# A nanobody against a Micrococcales AAA domain protein

A surface that mixes charged side chains with exposed hydrocarbon poses an awkward problem: a binder must cover the nonpolar patches without stripping water from charges it cannot pair. The site on this AAA domain-containing protein from Micrococcales was such a surface, built mostly of helices and loops and rich in aspartate. All structures and binding outcomes described here were computed, and none was measured.

Target sequence: MNEPRQPDGALILISAPPGTGKSTVLPHMISLARGRAVVADIDEVLEHGTLLGVKVADRSAAAIWPAYDRLWERITSFVTRSGFDMVLFAQVLDKHPAPGAGTVIGWEIDDDVRDIRLQNRQESKATIADARLDAIALRKLLPRSSIIYTSRAETPERCADALWRAVEPHLQSK

Starting nanobody: QVQLVESGGGLVQAEGSLRLSCLVSGDIGSFGSLGWYRQAPGKQREFVARIFSNDVTIYADSVRGRFTISKDNSKKTLYLQMGSLQPEDTAVYYCRLRYRASYWGQGTQVTVSS

Predicted starting complex, target first:
């Protein structure tokens, strides 16, 4: 007897530059999902900043990036073809490592707030400048209606609320 | 390992044109952004142009409308077409690949004479 197959779940990306607050917001997004979607950060597969024994910040890491992309392609495909939606936090990437994303939502904060957060993490001036260029790219890549702005006054919980409200209409499972 | 090798620099007259190339060895270019930076004598290295794999481009204000960044993924080559060159464009031009880490080329000299 053949059982009806579940339709594939949706993959929704939340794209933001480094320093926007993805790790701070992630636990609140998981709580808001209440099991309706797998919520993850694209960096969660790293082991103490490494993959396959290589630090991803090191110049030698270039050899492992195809494997990194294949890993995410497999993870997202497994989740979605099992019928579950997935919400994935990602950096501003020119090519999404997980094909099949139907919806990309941008997440934006004030530039000076992001600068300060990156400075507090002791990131270089070059890294901070790169994050500003990523923010510009986000605005060029996405329509304004797909970009969620959160102000410096917002708590992580309220940021997660705003992001979840933007994600929820795109979920397949209800 | 990732290597970037710039070429195409040289001496050119003001208002002239030059095309820089950067050959990228390695596969990371399909997942990272490629860009051009420059460093004039006595100055800090500055951003010139950046291109993403979906062909979105970003330019420094000082070169917008005069320079065009492009790439050819099949040849693993990044290009910078420089037009309307002025003496202040004189610098060493560097190719950069960025994803998690930065990879820099050795640079190619561009000299614009008046």
């Amino acid at each position: 007897m053949n059982e009806p197959r579940q339709p594939d779940g949706a993959l929704i990306l939340i794209s933001a530059p480094p320093g926007t607050g993805k790790s701070t917001v992630l636990p609140h997004m998981i709580s808001l999902a209440r099991g309706r979607a797998v919520v993850a950060d694209i960096d969660e597969v790293l082991e103490h900043g490494t993959l396959l024994g290589v630090k991803v910040a090191d110049r030698s890491a270039a050899a492992i990036w195809p494997a990194y992309d294949r890993l995410w392609e497999r993870i997202t495909s497994f989740v979605t073809r099992s019928g579950f939606d997935m919400v994935l936090f990602a950096q501003v990437l020119d090519k999404h490592p997980a094909p099949g994303a139907g919806t990309v939502i941008g997440w934006e904060i004030d530039d000076d707030v992001r600068d300060i957060r990156l400075q507090n993490r002791q990131e270089s001036k070059a890294t901070i400048a790169d994050a500003r260029l990523d923010a510009i790219a986000l605005r060029k890549l996405l329509p304004r209606s797909s970009i969620i702005y959160t102000s410096r006054a917002e708590t992580p919980e309220r940021c997660a609320d705003a992001l979840w409200r933007a994600v929820e209409p795109h979920l397949q499972s209800k | 390992q990732v290597q970037l090798v710039e070429s195409g620099g040289g001496l050119v007259q003001a208002e002239g044109s030059l095309r820089l190339s950067c050959l990228v060895s390695g596969d990371i270019g399909s997942f990272g952004s490629l860009g051009w930076y420059r460093q004039a004598p006595g100055k800090q290295r500055e951003f010139v142009a950046r291109i993403f794999s979906n062909d979105v481009t970003i330019y420094a204000d000082s070169v917008r409308g005069r320079f065009t960044i492009s790439k050819d993924n099949s040849k693993k080559t990044l290009y910078l077409q420089m037009g309307s060159l002025q003496p202040e464009d004189t610098a060493v031009y560097y190719c950069r690949l960025r994803y998690r880490a930065s990879y820099w080329g050795q640079g190619t000299q561009v000299t614009v004479s008046s």

Residues are numbered sequentially along each chain, not by an antibody scheme. Each trial made one substitution in the parent sequence, the best design up to that point.

## CDR2 and the end of CDR3

Trial 1 made N54D in the binder's CDR2, where the asparagine only grazed target L141. The substitution was predicted to weaken binding. The aspartate lay against target K95 and hydrogen-bonded to target H96, but binder V56 lost its contact with target K140. The new bonds may not have repaid the cost of placing an acid near target D94.

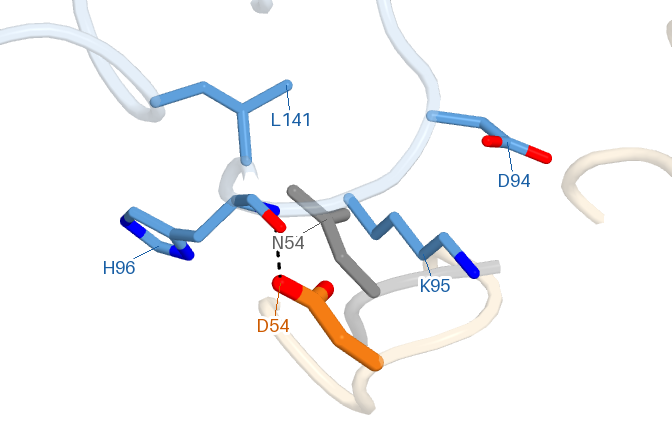
N54D is shown near target D94, K95, H96 and L141, with the old side chain gray, the new one orange and target residues blue. The close-ups each come from a single predicted structure, whose polar contacts are dashed; the description keeps to bonds found in a majority of the models.

Trial 2 made Y103R in CDR3, replacing a tyrosine that rested against target R59 and A62 and hydrogen-bonded to the backbone there and at D58. Predicted binding was essentially unchanged, and the tyrosine stayed. The arginine kept only a glancing contact with target R59, suggesting that the tyrosine's contacts were dispensable.

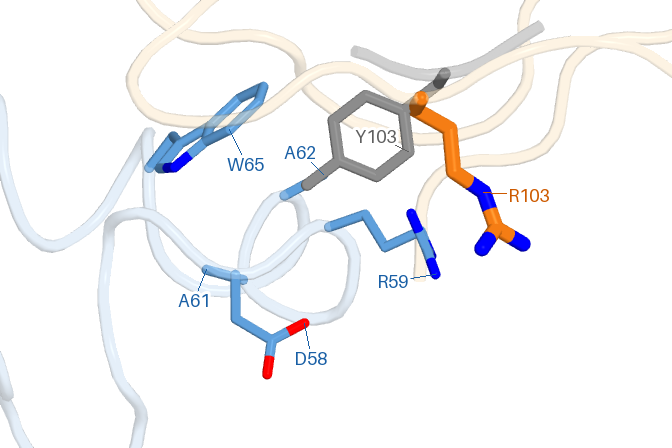
Y103R is shown with target D58, R59, A62 and W65.

Trial 3 made N54G, at the asparagine that brushed target L141. This design was a better predicted binder and became the parent sequence. The glycine made no persistent contact with the target, so the contacts did not explain the gain. Glycine may allow a loop conformation less accessible to asparagine or aspartate.

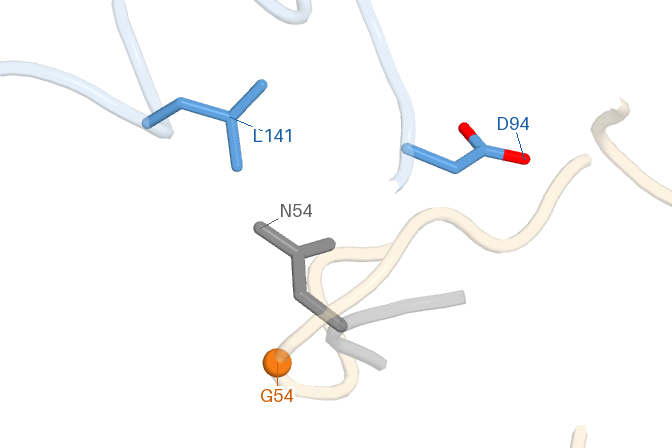
N54G is shown with target D94 and L141.

Trial 4 made F52Y in CDR2, where the phenylalanine lay against target A137. The substitution was predicted to strengthen binding and was carried forward. The tyrosine kept that contact and hydrogen-bonded to the target's D134 side chain and the backbone of L133 and D134, although binder R50 lost its salt bridge to D134. The hydroxyl probably supplied a polar anchor without sacrificing the ring's packing.

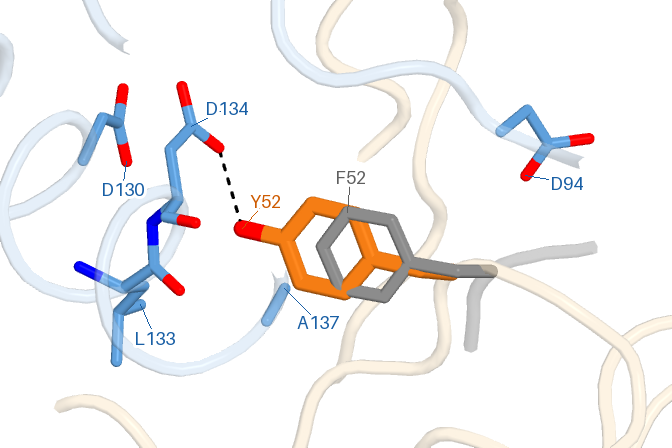
F52Y is shown with target D94, L133, D134 and A137.

## Across the three binding loops

Trial 5 made S30R in CDR1, where the serine hydrogen-bonded to target D69 through both side chain and backbone. The design scored about level with the parent sequence and was not kept. The arginine lay along target K95 instead of pairing with an acid, and new contacts between binder S53 and target D94 may have offset the lost bonds.

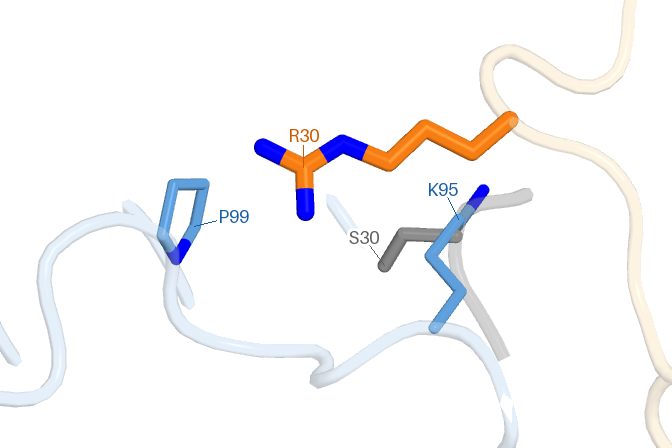
S30R is shown near target K95 and P99, with the old binder laid onto the new pose.

Trial 6 made R100F in CDR3, where the arginine nestled against target V56, W65 and Y68. The variant was a far poorer predicted binder. Phenylalanine touched the same residues, while binder Y103 lost hold of target A62. The missing charge probably mattered, since this arginine had paired with target D43 in the starting model.

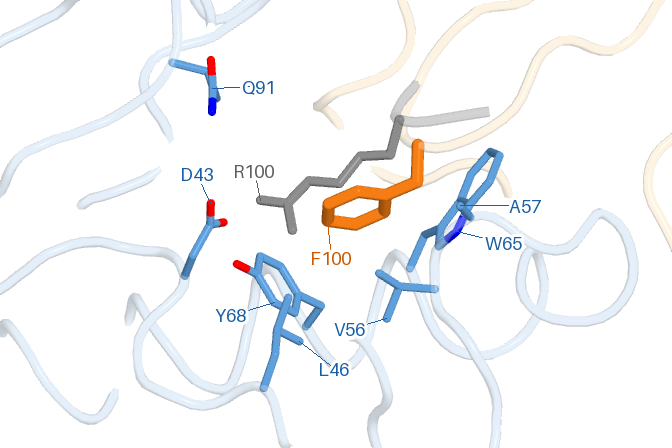
R100F is shown with target D43, V56, W65 and Y68.

Trial 7 made V56S in the binder's CDR2, where the valine sat against target A137, K140 and L141. The design was predicted to bind more weakly. The serine hydrogen-bonded to target D94 instead, and binder Y52 lost its bonds to the target backbone. Nonpolar contact at this position apparently helped seat CDR2 on the helix.

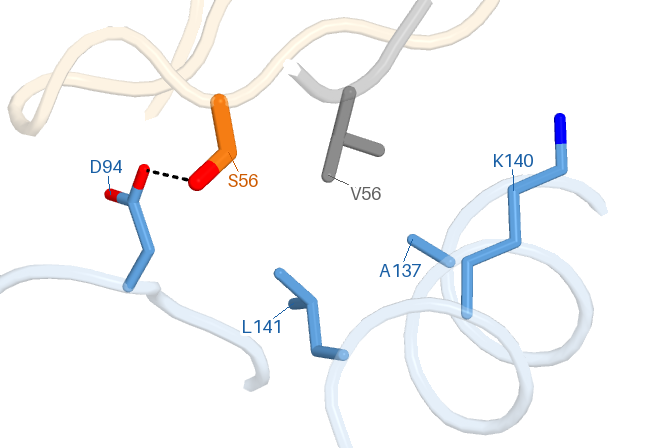
V56S is shown with target D94, A137, K140 and L141.

Trial 8 made I58H in CDR2, where the isoleucine covered target L133, I136 and A137. It scored far below the parent sequence. The histidine touched target I136 and K140, and binder Y52 lost its hydrogen bonds to target L133 and D134. A flat, polar ring probably fitted this aliphatic patch badly and disturbed the neighboring tyrosine.

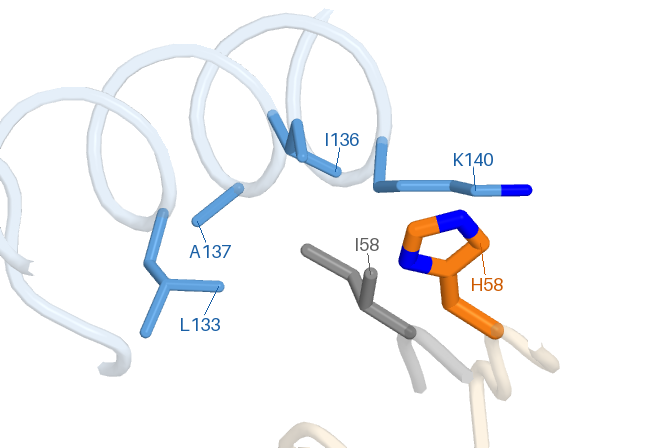
I58H is shown with target L133, I136, A137 and K140.

Trial 9 made Y99S in CDR3, where the tyrosine leaned on target W65. Predicted binding hardly moved, and the tyrosine was retained. The serine scarcely reached W65, so this aromatic contact seemed to contribute little.

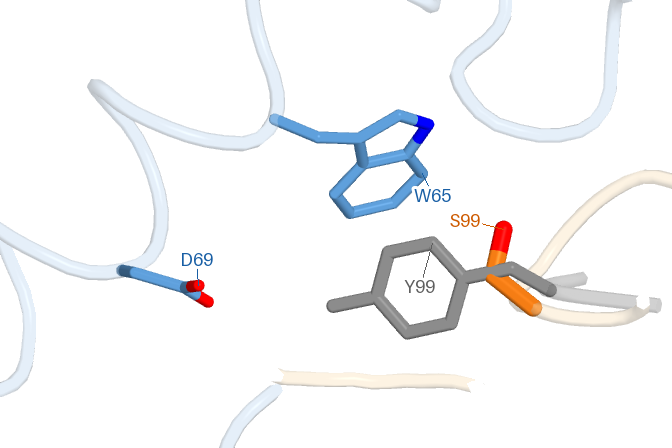
Y99S is shown with target W65 and D69.

## CDR1

Trial 10 made S30W, replacing the serine bonded to target D69. The design scored on a par with the parent sequence and was set aside. The tryptophan only skimmed target D94 and K95, suggesting that its large ring found no pocket to fill.

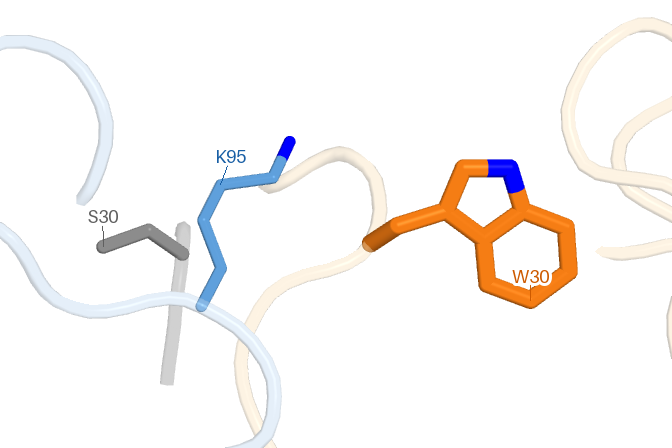
S30W is shown near target K95, with the old binder laid onto the new pose.

Trial 11 made S30K, again at the serine that engaged target D69. Predicted binding stayed about the same, so the serine remained. The lysine preserved the backbone bond to D69 and formed a salt bridge with target E73. Ion pairs at the rim of an interface often gain little over hydration by water, which may have been the case here.

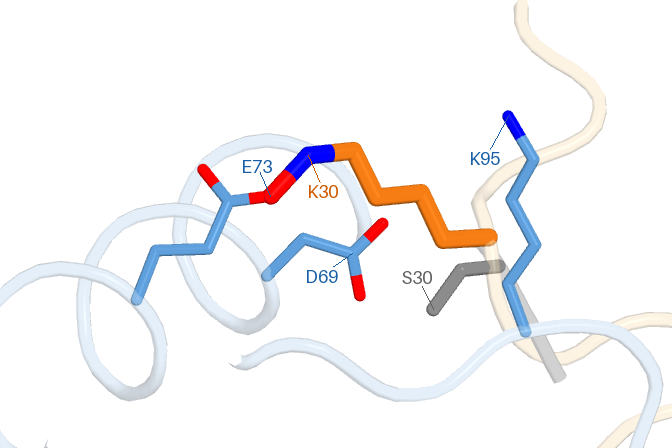
S30K is shown with target D69, E73 and K95.

Trial 12 made D27E, where the binder's aspartate lightly touched target A62 and P66. This was neither a better nor a poorer predicted binder, and it was not adopted. The longer glutamate settled against target P66, apparently too modest a contact to matter.

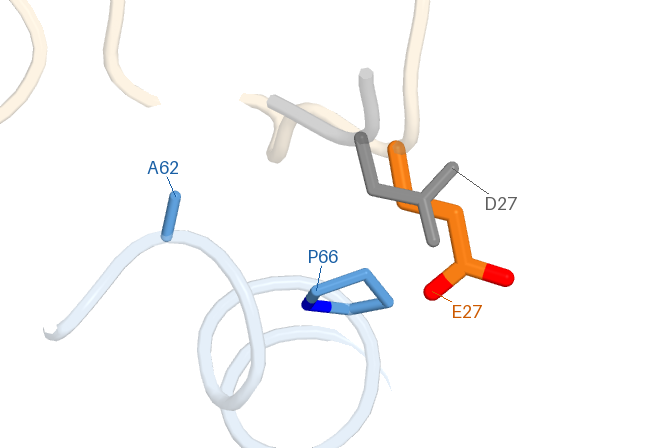
D27E is shown with target A62 and P66.

Trial 13 made F31N, where the phenylalanine had only marginal contact with target L93 and D94. The design was predicted to bind more tightly and became the parent sequence. The asparagine hydrogen-bonded to target D69 and the backbone of target K95. Binder G32 gained a backbone-to-backbone bond with target L93, and binder R50 regained its salt bridge to target D134. A small amide probably suited this polar spot and let the main chains approach.

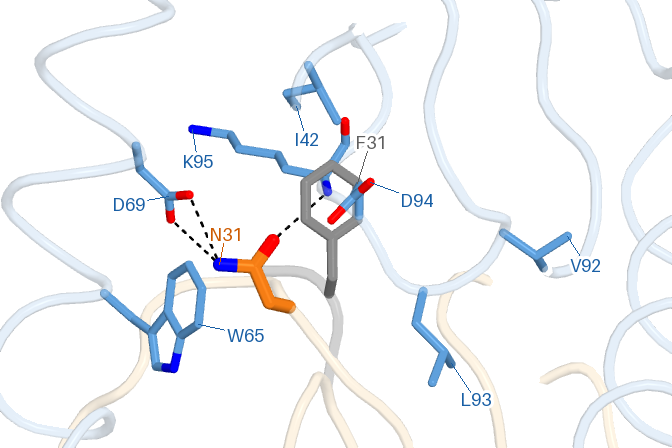
F31N is shown with target D69, L93, D94 and K95.

Trial 14 made N31E, replacing the asparagine bonded to target D69 and K95. It scored below the parent sequence. The glutamate brought its negative charge close to D69, and binder G32 lost its bond to target L93. Repulsion between the acids was the likely cause.

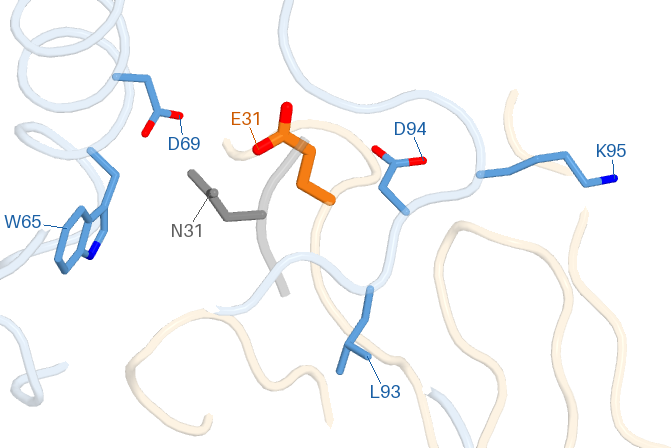
N31E is shown with target D69, L93, D94 and K95.

## CDR3, the helix contact and the CDR1 rim

Trial 15 made R100Y. In this parent sequence, the arginine formed salt bridges with target D43 and D94 and touched target V56. The substitution was predicted to weaken binding sharply. The tyrosine fitted against target V56, W65 and Y68 and hydrogen-bonded to target D69, but the salt bridges were gone. As with phenylalanine, aromatic packing seemed unable to replace a positive charge among these aspartates.

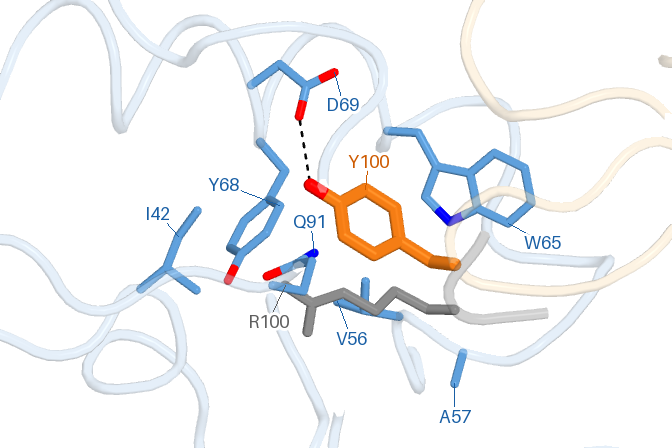
R100Y is shown with target V56, W65, Y68 and D69.

Trial 16 made I58S, at the isoleucine spanning target L133, I136 and A137. The variant was a poorer predicted binder. The serine hardly reached target L133, I136 and K140, and no contacts were lost elsewhere, pointing to the value of the isoleucine's own packing.

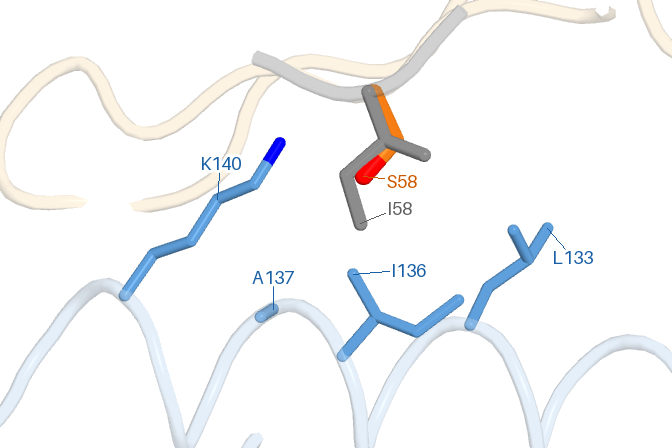
I58S is shown with target L133, I136, A137 and K140.

Trial 17 made I58Q, facing the same nonpolar patch. The design was predicted to bind much more weakly. The glutamine touched target L133 and hydrogen-bonded to its backbone, while binder Y52 lost its own bond there. Like histidine, it fared worse than serine, suggesting that a bulky polar group cost more here than a gap.

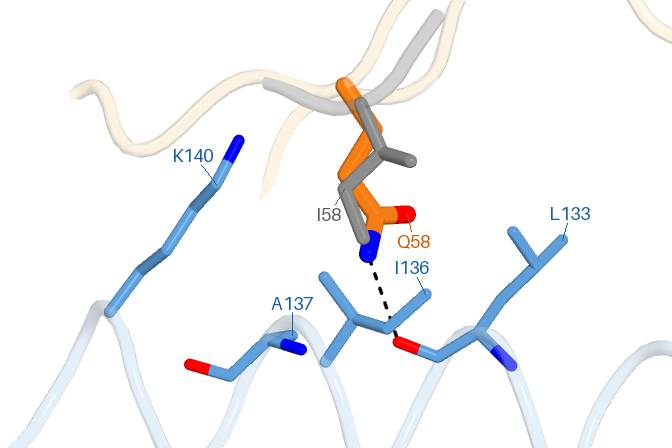
I58Q is shown with target L133, I136, A137 and K140.

Trial 18 made S30I in CDR1, where the serine now rested against target K95. It scored below the parent sequence and was dropped. The isoleucine had no lasting target contact, and binder N31 and G32 lost their bonds to the target backbone. Unlike the residues tolerated earlier, isoleucine branches close to the main chain, which may have distorted the loop. Those earlier trials also preceded F31N, so the position may have become more sensitive.

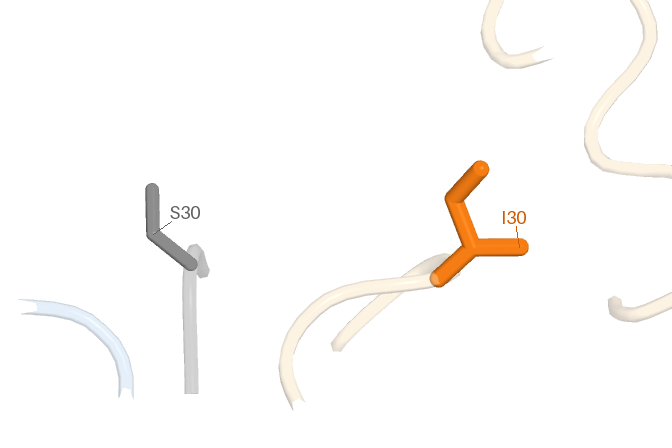
S30I is shown with the old binder laid onto the new pose and no target residue close enough to draw.

## The assembled interface

The best design, F31N/F52Y/N54G, scored far above the starting nanobody, and its interface was predicted with confidence.

Final sequence: QVQLVESGGGLVQAEGSLRLSCLVSGDIGSNGSLGWYRQAPGKQREFVARIYSGDVTIYADSVRGRFTISKDNSKKTLYLQMGSLQPEDTAVYYCRLRYRASYWGQGTQVTVSS

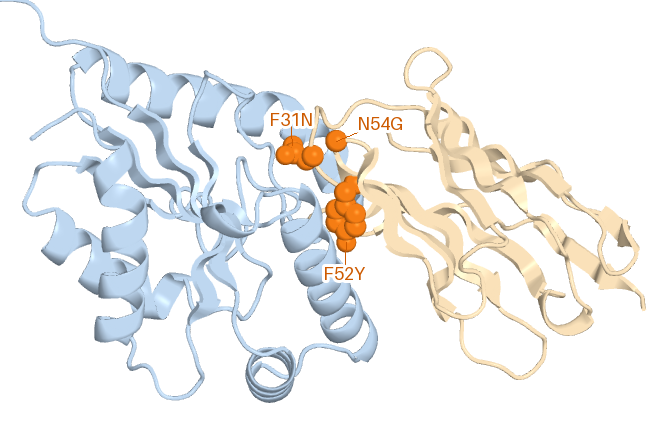
The final complex is shown with the target pale blue, the binder pale orange and the side chains that differ from the start as orange spheres.

The predictions favored a binder with nonpolar side chains at V56 and I58, covering the target helix from L133 to L141, and a tyrosine at 52 bonding to that helix. They also favored arginine at binder position 100, near target D43 and D94, a small neutral amide at 31, beside target D69, and glycine at 54. Binder R50, R96 and R98 paired with target D130 or D134 but were never varied. Binder positions 27, 99 and 103 tolerated the substitutions tried, as did position 30 apart from isoleucine.

The changes to avoid, according to the predictions, were acids at binder positions 31 and 54, polar residues at 56 and 58, and aromatic rings at 100. New hydrogen bonds did not make up for lost nonpolar packing or lost charge pairing.